# Antibody Fv variants against bacterial acylphosphatase

Target, bacterial acylphosphatase: MADRVRARIVVSGRVQGVAFRQSAADEGRRLGVKGWVRNLPDGRVEAEVEGERAAVGALVRWCHAGPPAARVDGVEVEWVDPAGDLGAFEIRF

Starting Fv, numbered sequentially along each chain: VH: EVQLVQSGAEVKKPGESLKISCKGSGYNFAFHFYGWVRQMPGKGLEWMGDIYPLISLTYYSEKFKVQVTISADKSISTAYLQWSSLKASDTAMYYCARERPGLGNAYAYWGQGTLVTVSS VL: DIVMTQTPLSLSVTPGQPASISCRSSQSVVREYVRTYLHWYLQKPGQSPQLLIYEASKRYEGVPDRFSGSGSGTDFTLKISRVEAEDVGVYYCMQSLNTVVTFGQGTKVEIK

The two are predicted to dock like this:
């Protein structure tokens, strides 16, 4: 309980059209993190994720690097209370 | 401009406690990973651990995980490395470093170092 | 922990001549279809380390093109095509693949 966290993540840079969403979902599943990822109309990528503190932290750290074709300029994170209402990691449109 | 400014040199005796600091500026402090790296006199670089301040997430080298505590205070944009009881073998230069997005988690920014001398 | 082994540990080079430093990891530092988590740093005398090469082969901004990196899997090489006096210092490889980071033991480069 105390080790669960929920994060809202916004990634900026050249992050759309570079397989960012698919790669993030793959990484989230590998780490056992629940949530979703989507493209924003302004060119950024947004995710909301929930899981063990270490696993969510690892996913956030992965977002700083991103997939090979991405150029990540920044990663903003808002830590919010866990709600337990997120399912298996999915891509939203 | 990203800057990491470390606290000044320390001269201590064995058994004393110590907390050294690394203050970040020019960016959103809590959203980055900060590493601590030890360099004993005449020796190479040794990674001690890191912290992601937003959620106080720490990872430690197995060698150091019971010897030091890594922490941060987001309200003053500062990461810390601390010992509860120093040993003479803790004499070293200590660097803090920060990852830069997009570089495969490489440390792109480094503090100037804090020299810690522990002697009787 | 992933052990990083550098060879040679010390290198004396005539100015203008090439230098080559090897780094071997105890296990692969390449995540298939993601990135190569191997980086090179230079620590000049009396200074903090500075990033030279990231992800095995990419030069960090401001790094002269005489520095190049190559390799994959467990074997990596840093090359300096023409060593200059300002290149004196200790070179370290570092891996960042997982949550624990490790450095090589360092290669001291001197001018003779």
């Amino acid at each position: 309980m105390a080790d669960r966290v929920r994060a809202r993540i916004v990634v900026s840079g050249r992050v759309q059209g570079v397989a960012f969403r698919q790669s993030a979902a793959d990484e989230g599943r590998r780490l056992g993190v629940k949530g979703w990822v989507r493209n924003l109309p302004d060119g950024r990528v947004e995710a909301e994720v929930e899981g063990e503190r270490a696993a969510v932290g690892a996913l956030v750290r992965w977002c700083h690097a991103g997939p090979p074709a991405a150029r990540v300029d920044g990663v903003e994170v808002e830590w919010v209370d866990p709600a337990g209402d997120l399912g298996a990691f999915e891509i939203r449109f | 401009e990203v800057q990491l400014v470390q606290s000044g040199a320390e001269v201590k005796k064995p058994g004393e406690s110590l907390k050294i600091s690394c203050k970040g500026s020019g960016y959103n402090f809590a959203f980055h990973f900060y590493g601590w790296v030890r360099q004993m006199p005449g020796k190479g670089l040794e990674w001690m651990g890191d912290i992601y301040p937003l959620i106080s997430l720490t990872y430690y080298s197995e060698k150091f995980k019971v010897q030091v505590t890594i922490s941060a205070d987001k309200s003053i944009s500062t990461a810390y490395l601390q010992w509860s009881s120093l040993k003479a073998s803790d004499t070293a230069m200590y660097y803090c470093a920060r990852e830069r997005p997009g570089l495969g988690n490489a440390y792109a920014y480094w503090g100037q170092g804090t020299l810690v001398t522990v002697s009787s | 922990d992933i052990v990083m082994t550098q060879t040679p540990l010390s290198l004396s080079v005539t100015p203008g001549q090439p230098a080559s430093i090897s780094c071997r990891s105890s296990q692969s530092v390449v995540r298939e279809y993601v990135r190569t988590y191997l980086h090179w740093y230079l620590q000049k005398p009396g200074q903090s380390p500075q990033l030279l090469i990231y992800e095995a082969s990419k030069r960090y901004e401001g790094v002269p093109d005489r520095f190049s990196g190559s390799g994959s899997g467990t074997d990596f090489t840093l090359k300096i095509s023409r060593v200059e006096a300002e290149d004196v210092g200790v070179y370290y490889c570092m891996q960042s693949l997982n949550t624990v980071v490790t450095f090589g033991q360092g290669t001291k480069v001197e001018i003779k």

All structures and binding outcomes here are computed predictions, not measurements.

## Methionine in place of heavy-chain Gly102

With methionine at this CDR-H3 position, predicted affinity falls relative to the starting Fv, the first reference. Gly102 makes a backbone-to-backbone hydrogen bond with target His64, whereas the mutant cannot be placed reliably. So close an approach probably leaves little room for a side chain.

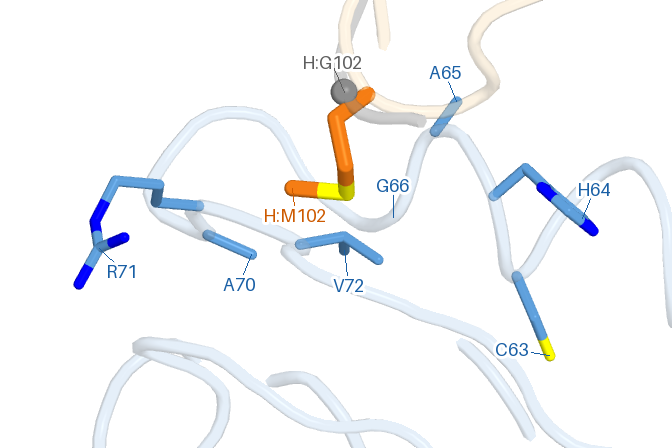
Heavy-chain Gly102 (gray) and its methionine replacement (orange) are overlaid in the reference pose, near target His64, Ala65 and Val72 (blue). Dashes in these pictures mark polar contacts in a single prediction; some don't hold up in repeat predictions, and the text doesn't count them.

## Threonine in place of heavy-chain Phe31, lysine in place of heavy-chain Gly104

Predicted affinity falls for this double mutant. In the reference, Phe31 of CDR-H1 lies against target Glu76 and Val77 and hydrogen-bonds through its backbone to His64, while Gly104 of CDR-H3 grazes target Ala65. No dependable complex emerges, and neither substitution can be blamed alone.

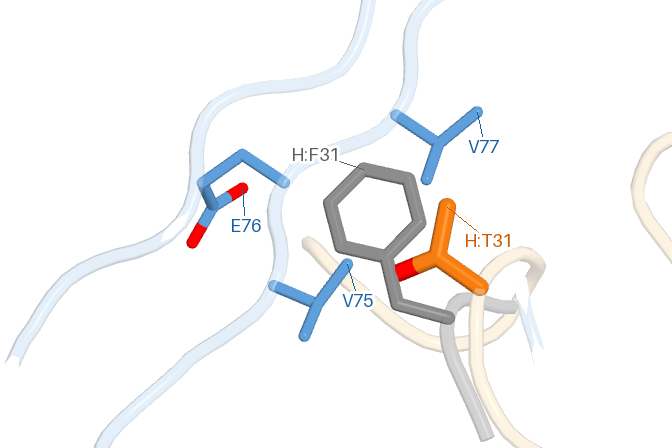
Threonine replaces heavy-chain Phe31 beside target Val75, Glu76 and Val77.

## Asparagine in place of heavy-chain Phe31, tryptophan in place of heavy-chain Ile55

Predicted affinity rises sharply, and this mutant becomes the reference. In CDR-H2, tryptophan keeps isoleucine's backbone hydrogen bond to target Arg53 and its contact with Trp79, and spreads over the nonpolar Val5, Ala7, Val56, Val60 and Val77. Asn31 only skims the strand that phenylalanine covered. Heavy-chain Glu99 trades its salt bridge with target Arg61 for a hydrogen bond to His64. Burying more nonpolar surface may help, but the two substitutions' effects cannot be separated.

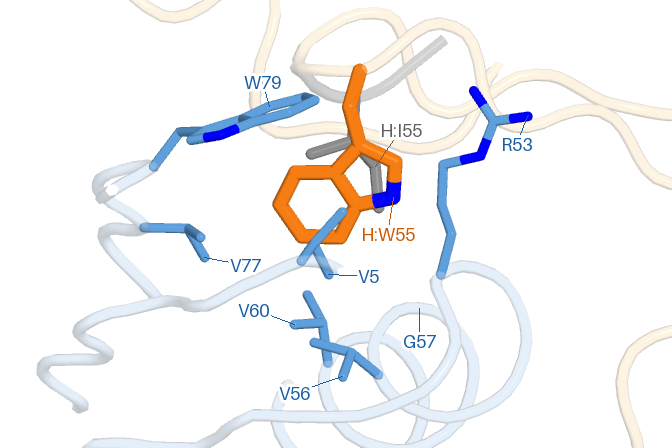
Tryptophan replaces heavy-chain Ile55 among target Val5, Arg53, Val56, Val60, Val77 and Trp79.

## Valine in place of heavy-chain Leu57

This CDR-H2 substitution is carried forward, as predicted affinity rises. Valine touches target Arg53 and Ala54, just as leucine did. Elsewhere, heavy-chain Asn31 gains a hydrogen bond to the backbone of target Val77, and heavy-chain Pro101 meets target Val75. The shorter side chain may let the loops settle against that strand.

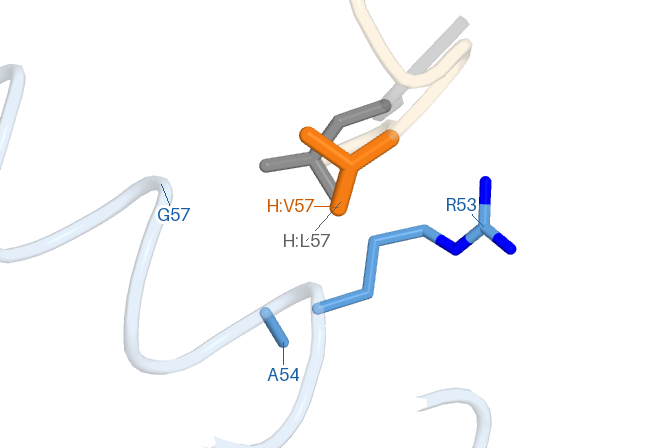
Valine replaces heavy-chain Leu57 next to target Arg53, Ala54 and Gly57.

## Leucine in place of heavy-chain Asn31

With leucine here, predicted affinity falls steeply. Its side chain cannot reproduce asparagine's hydrogen bond to the backbone of target Val77, it finds no lasting contact, and the Fv docks differently. This stretch of backbone seems to suit an amide partner.

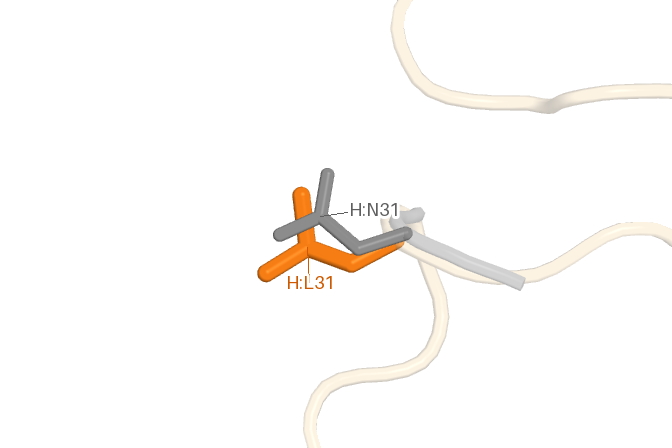
Leucine replaces heavy-chain Asn31, with the reference laid onto the new pose and no target residue close enough to draw.

## Alanine in place of heavy-chain Gly102

Predicted affinity falls far below the reference. Glycine's backbone pairs with that of target His64, but adding just a methyl group leaves the binding mode uncertain. Together with the methionine mutant, this suggests that the loop needs glycine's small size or unusual backbone freedom.

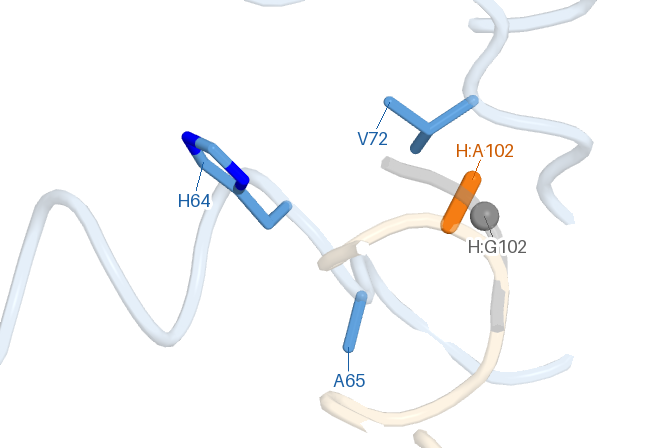
Alanine replaces heavy-chain Gly102, overlaid in the reference pose near target His64, Ala65 and Val72.

## Aspartate in place of heavy-chain Asn31, isoleucine in place of heavy-chain Asp50

The pair brings a large fall in predicted affinity and no trustworthy pose. Aspartate lacks the amide donor that asparagine offers the backbone of target Val77, and isoleucine in CDR-H2 cannot keep Asp50's salt bridge with target Arg61. Either loss could be responsible.

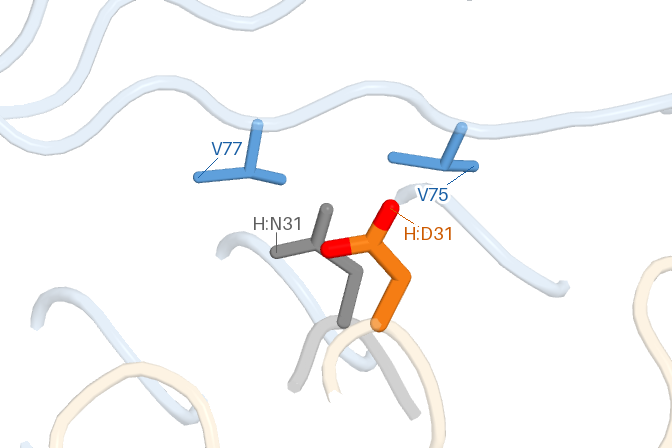
Aspartate replaces heavy-chain Asn31 near target Val75 and Val77.

## Glutamine in place of heavy-chain Asp50

Predicted affinity falls sharply. The salt bridge with target Arg61 dwindles to a glancing contact, heavy-chain Pro101 leaves target Val75, and light-chain Val34 leaves target Pro68. Polarity without negative charge appears insufficient opposite this arginine.

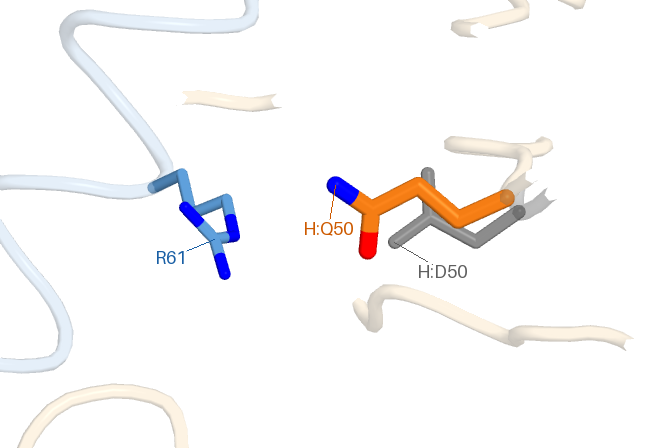
Glutamine replaces heavy-chain Asp50 opposite target Arg61.

## Lysine in place of heavy-chain Trp55, tyrosine in place of light-chain Arg35

For this mutant, predicted affinity falls a long way, and its placement is unresolved. Lysine would bring charge to the nonpolar patch that tryptophan covers. In CDR-L1, tyrosine is unlikely to match arginine's hydrogen bonds to the backbone of target Ala65, Gly66 and Pro67. This mutant alone cannot tell the two effects apart.

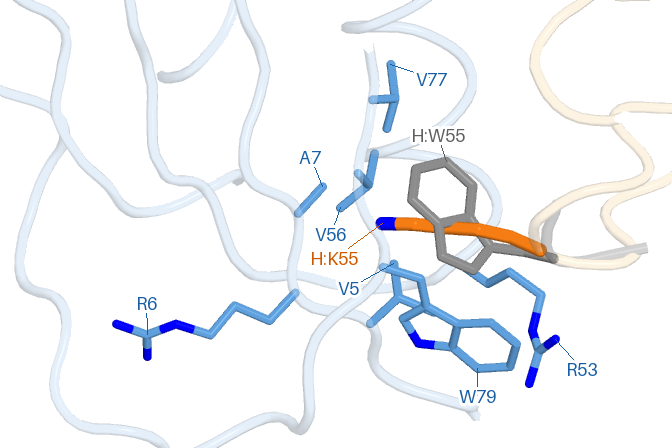
Lysine replaces heavy-chain Trp55, overlaid in the reference pose near target Val5, Ala7, Val56, Val77 and Trp79.

## Tryptophan in place of light-chain Arg35

Predicted affinity holds about level, and the reference keeps arginine. Tryptophan gives up the hydrogen bonds to the target backbone from Ala65 to Pro67, stays against Pro68, and also rests on Ser23, Trp62 and Pro67. Heavy-chain Asn31 loses its bond to target Val77. Aromatic packing apparently offsets the lost polar contacts.

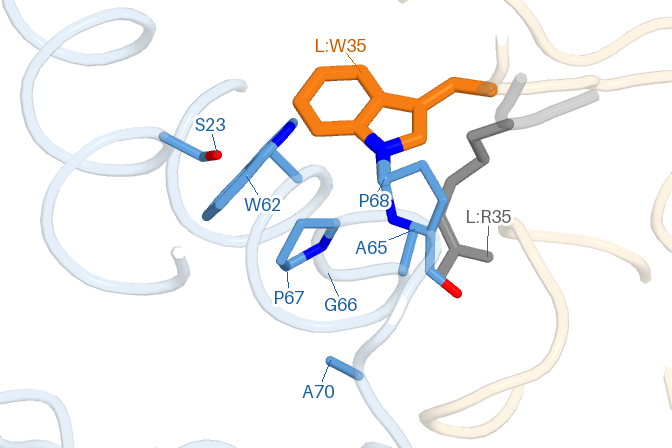
Tryptophan replaces light-chain Arg35 beside target Ser23, Trp62, Pro67 and Pro68.

## Leucine in place of heavy-chain Asp50

A steep fall in predicted affinity follows. Leucine lies against target Arg61 but cannot balance its charge. Heavy-chain Glu99 leaves target His64 to pair with that arginine, which the backbone of light-chain Asn98 also engages, and heavy-chain Asn31 loses its bond to target Val77. As with glutamine, the missing carboxylate is the likely cause.

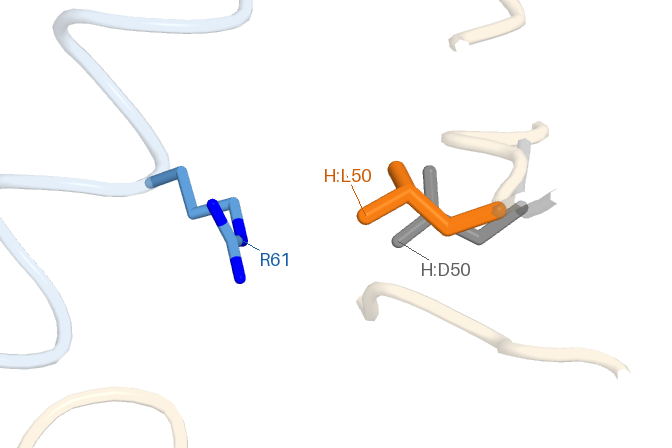
Leucine replaces heavy-chain Asp50 next to target Arg61.

## Glutamate in place of heavy-chain Asn105

Predicted affinity falls heavily with this CDR-H3 substitution. Asn105 sits against target Arg61 and hydrogen-bonds to its backbone, while the mutant has no well-defined docking. Although glutamate might seem a natural partner for arginine, it is longer and cannot donate a hydrogen bond to a backbone carbonyl, which may explain the loss.

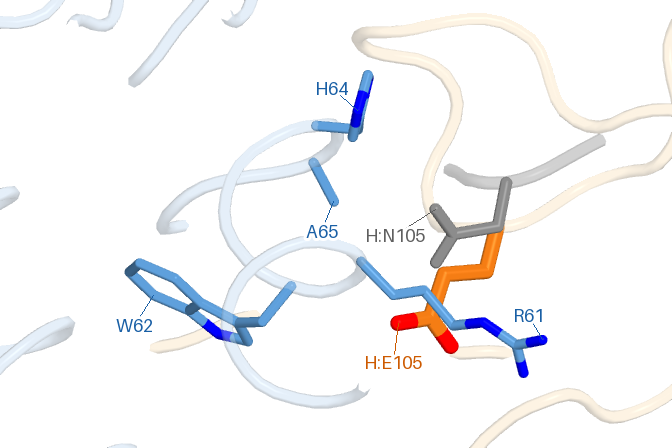
Glutamate replaces heavy-chain Asn105 near target Arg61, Trp62, His64 and Ala65.

## Arginine in place of light-chain Glu32

When this CDR-L1 charge is reversed, predicted affinity falls sharply. Glu32 hydrogen-bonds to target Trp62 and touches Pro68, but the mutant yields no reliable complex. Arginine cannot accept a hydrogen bond as glutamate does, and it may concentrate too much positive charge alongside light-chain Arg31 and Arg35.

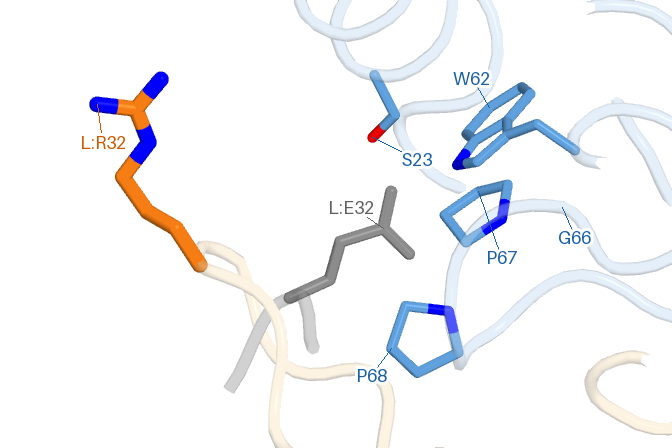
Arginine replaces light-chain Glu32 near target Ser23, Trp62 and Pro68.

## Asparagine in place of heavy-chain His32

Predicted affinity falls by a wide margin. Both side chains at this CDR-H1 position merely brush target His64, so direct contacts do not explain the result. The effect may be indirect: heavy-chain Glu99 switches from target His64 to Arg61, and heavy-chain Pro101 shifts from target Val75 to Val72.

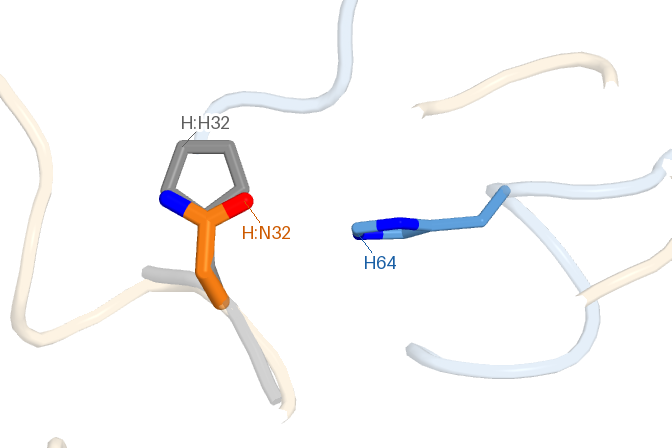
Asparagine replaces heavy-chain His32 beside target His64.

## Leucine in place of heavy-chain Trp55

Predicted affinity rises, making this mutant the reference. Leucine retains the backbone hydrogen bond to target Arg53 and the contact with Trp79, but gives up tryptophan's wider reach. Heavy-chain Tyr52, Tyr59 and Pro101 gain contacts with target Val77, Gly57 and Val72, respectively, while heavy-chain Val57 leaves target Ala54. A smaller nonpolar residue may let its neighbors seat better, so broad coverage from this one position seems unnecessary.

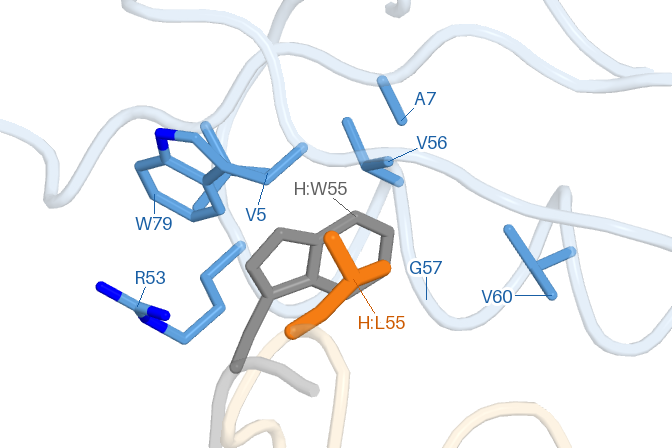
Leucine replaces heavy-chain Trp55 near target Val5, Arg53, Val56, Val60 and Trp79.

## Asparagine in place of heavy-chain His32, threonine in place of light-chain Tyr33

With both substitutions, predicted affinity falls. Asn32 loses histidine's faint contact with target His64. In CDR-L1, where tyrosine only skirted the target, threonine meets target Ser23, hydrogen-bonds to Glu27 and bonds through its backbone to Trp62. Heavy-chain Asn31 moves its hydrogen bond from target Val77 to Val75, and heavy-chain Glu99 again pairs with target Arg61. Asn32 was unfavorable alone and plausibly drives the loss, while threonine's own effect is unknown.

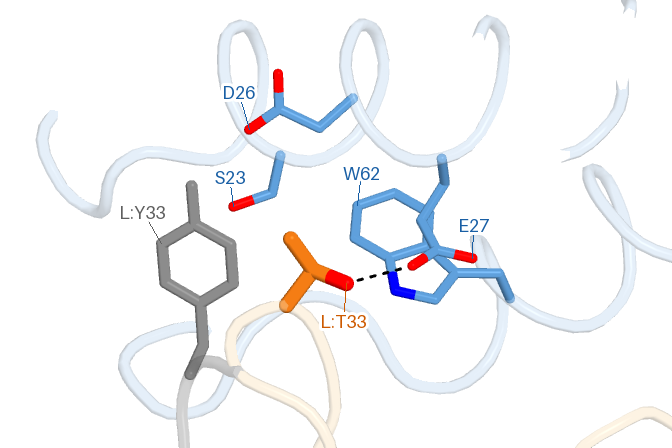
Threonine replaces light-chain Tyr33 near target Ser23, Asp26, Glu27 and Trp62, with the reference laid onto the new pose.

## Asparagine, leucine and valine in place of heavy-chain Phe31, Ile55 and Leu57

The best-ranked design carries these three substitutions. Its interface is modelled with confidence, and its predicted affinity is far above that of the starting Fv.

Its sequence: VH: EVQLVQSGAEVKKPGESLKISCKGSGYNFANHFYGWVRQMPGKGLEWMGDIYPLLSVTYYSEKFKVQVTISADKSISTAYLQWSSLKASDTAMYYCARERPGLGNAYAYWGQGTLVTVSS VL: DIVMTQTPLSLSVTPGQPASISCRSSQSVVREYVRTYLHWYLQKPGQSPQLLIYEASKRYEGVPDRFSGSGSGTDFTLKISRVEAEDVGVYYCMQSLNTVVTFGQGTKVEIK

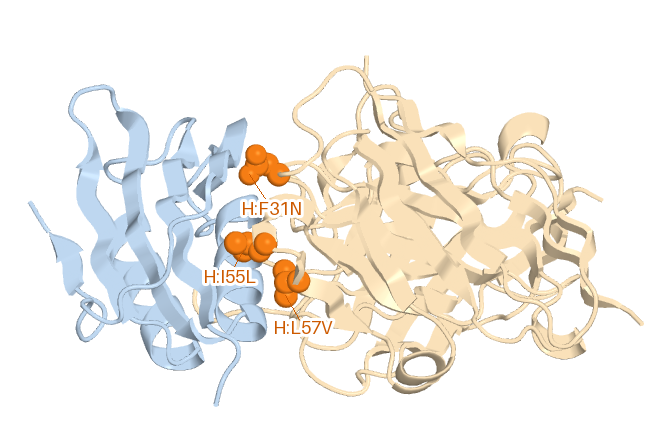
The whole complex shows the target in pale blue and the Fv in pale orange, with side chains that differ from the start as orange spheres.

## What the predictions favor

Along the target helix bearing Arg61 and His64, the predictions favor closely matched heavy-chain partners: negatively charged Asp50 for Arg61, the Asn105 amide for that arginine's backbone, and Gly102 for a close approach to His64. Higher-ranked designs also keep heavy-chain His32 and have heavy-chain Glu99 bonded to target His64.

Around target Val77 and Trp79, they favor asparagine at heavy-chain 31 to engage the backbone, with nonpolar packing from heavy-chain Tyr52, Leu54 and Leu55. More bulk need not help: leucine outranks tryptophan at heavy-chain 55, and valine outranks leucine at 57. At the target loop around Pro68, light-chain 35 can supply either arginine's hydrogen bonds or tryptophan's broad face.

The predictions argue against heavy-chain substitutions that add a side chain at 102, remove the charge at 50, or place leucine at 31, asparagine at 32 or glutamate at 105. They also disfavor reversing the charge of light-chain Glu32 and, less certainly, lysine at heavy-chain 55.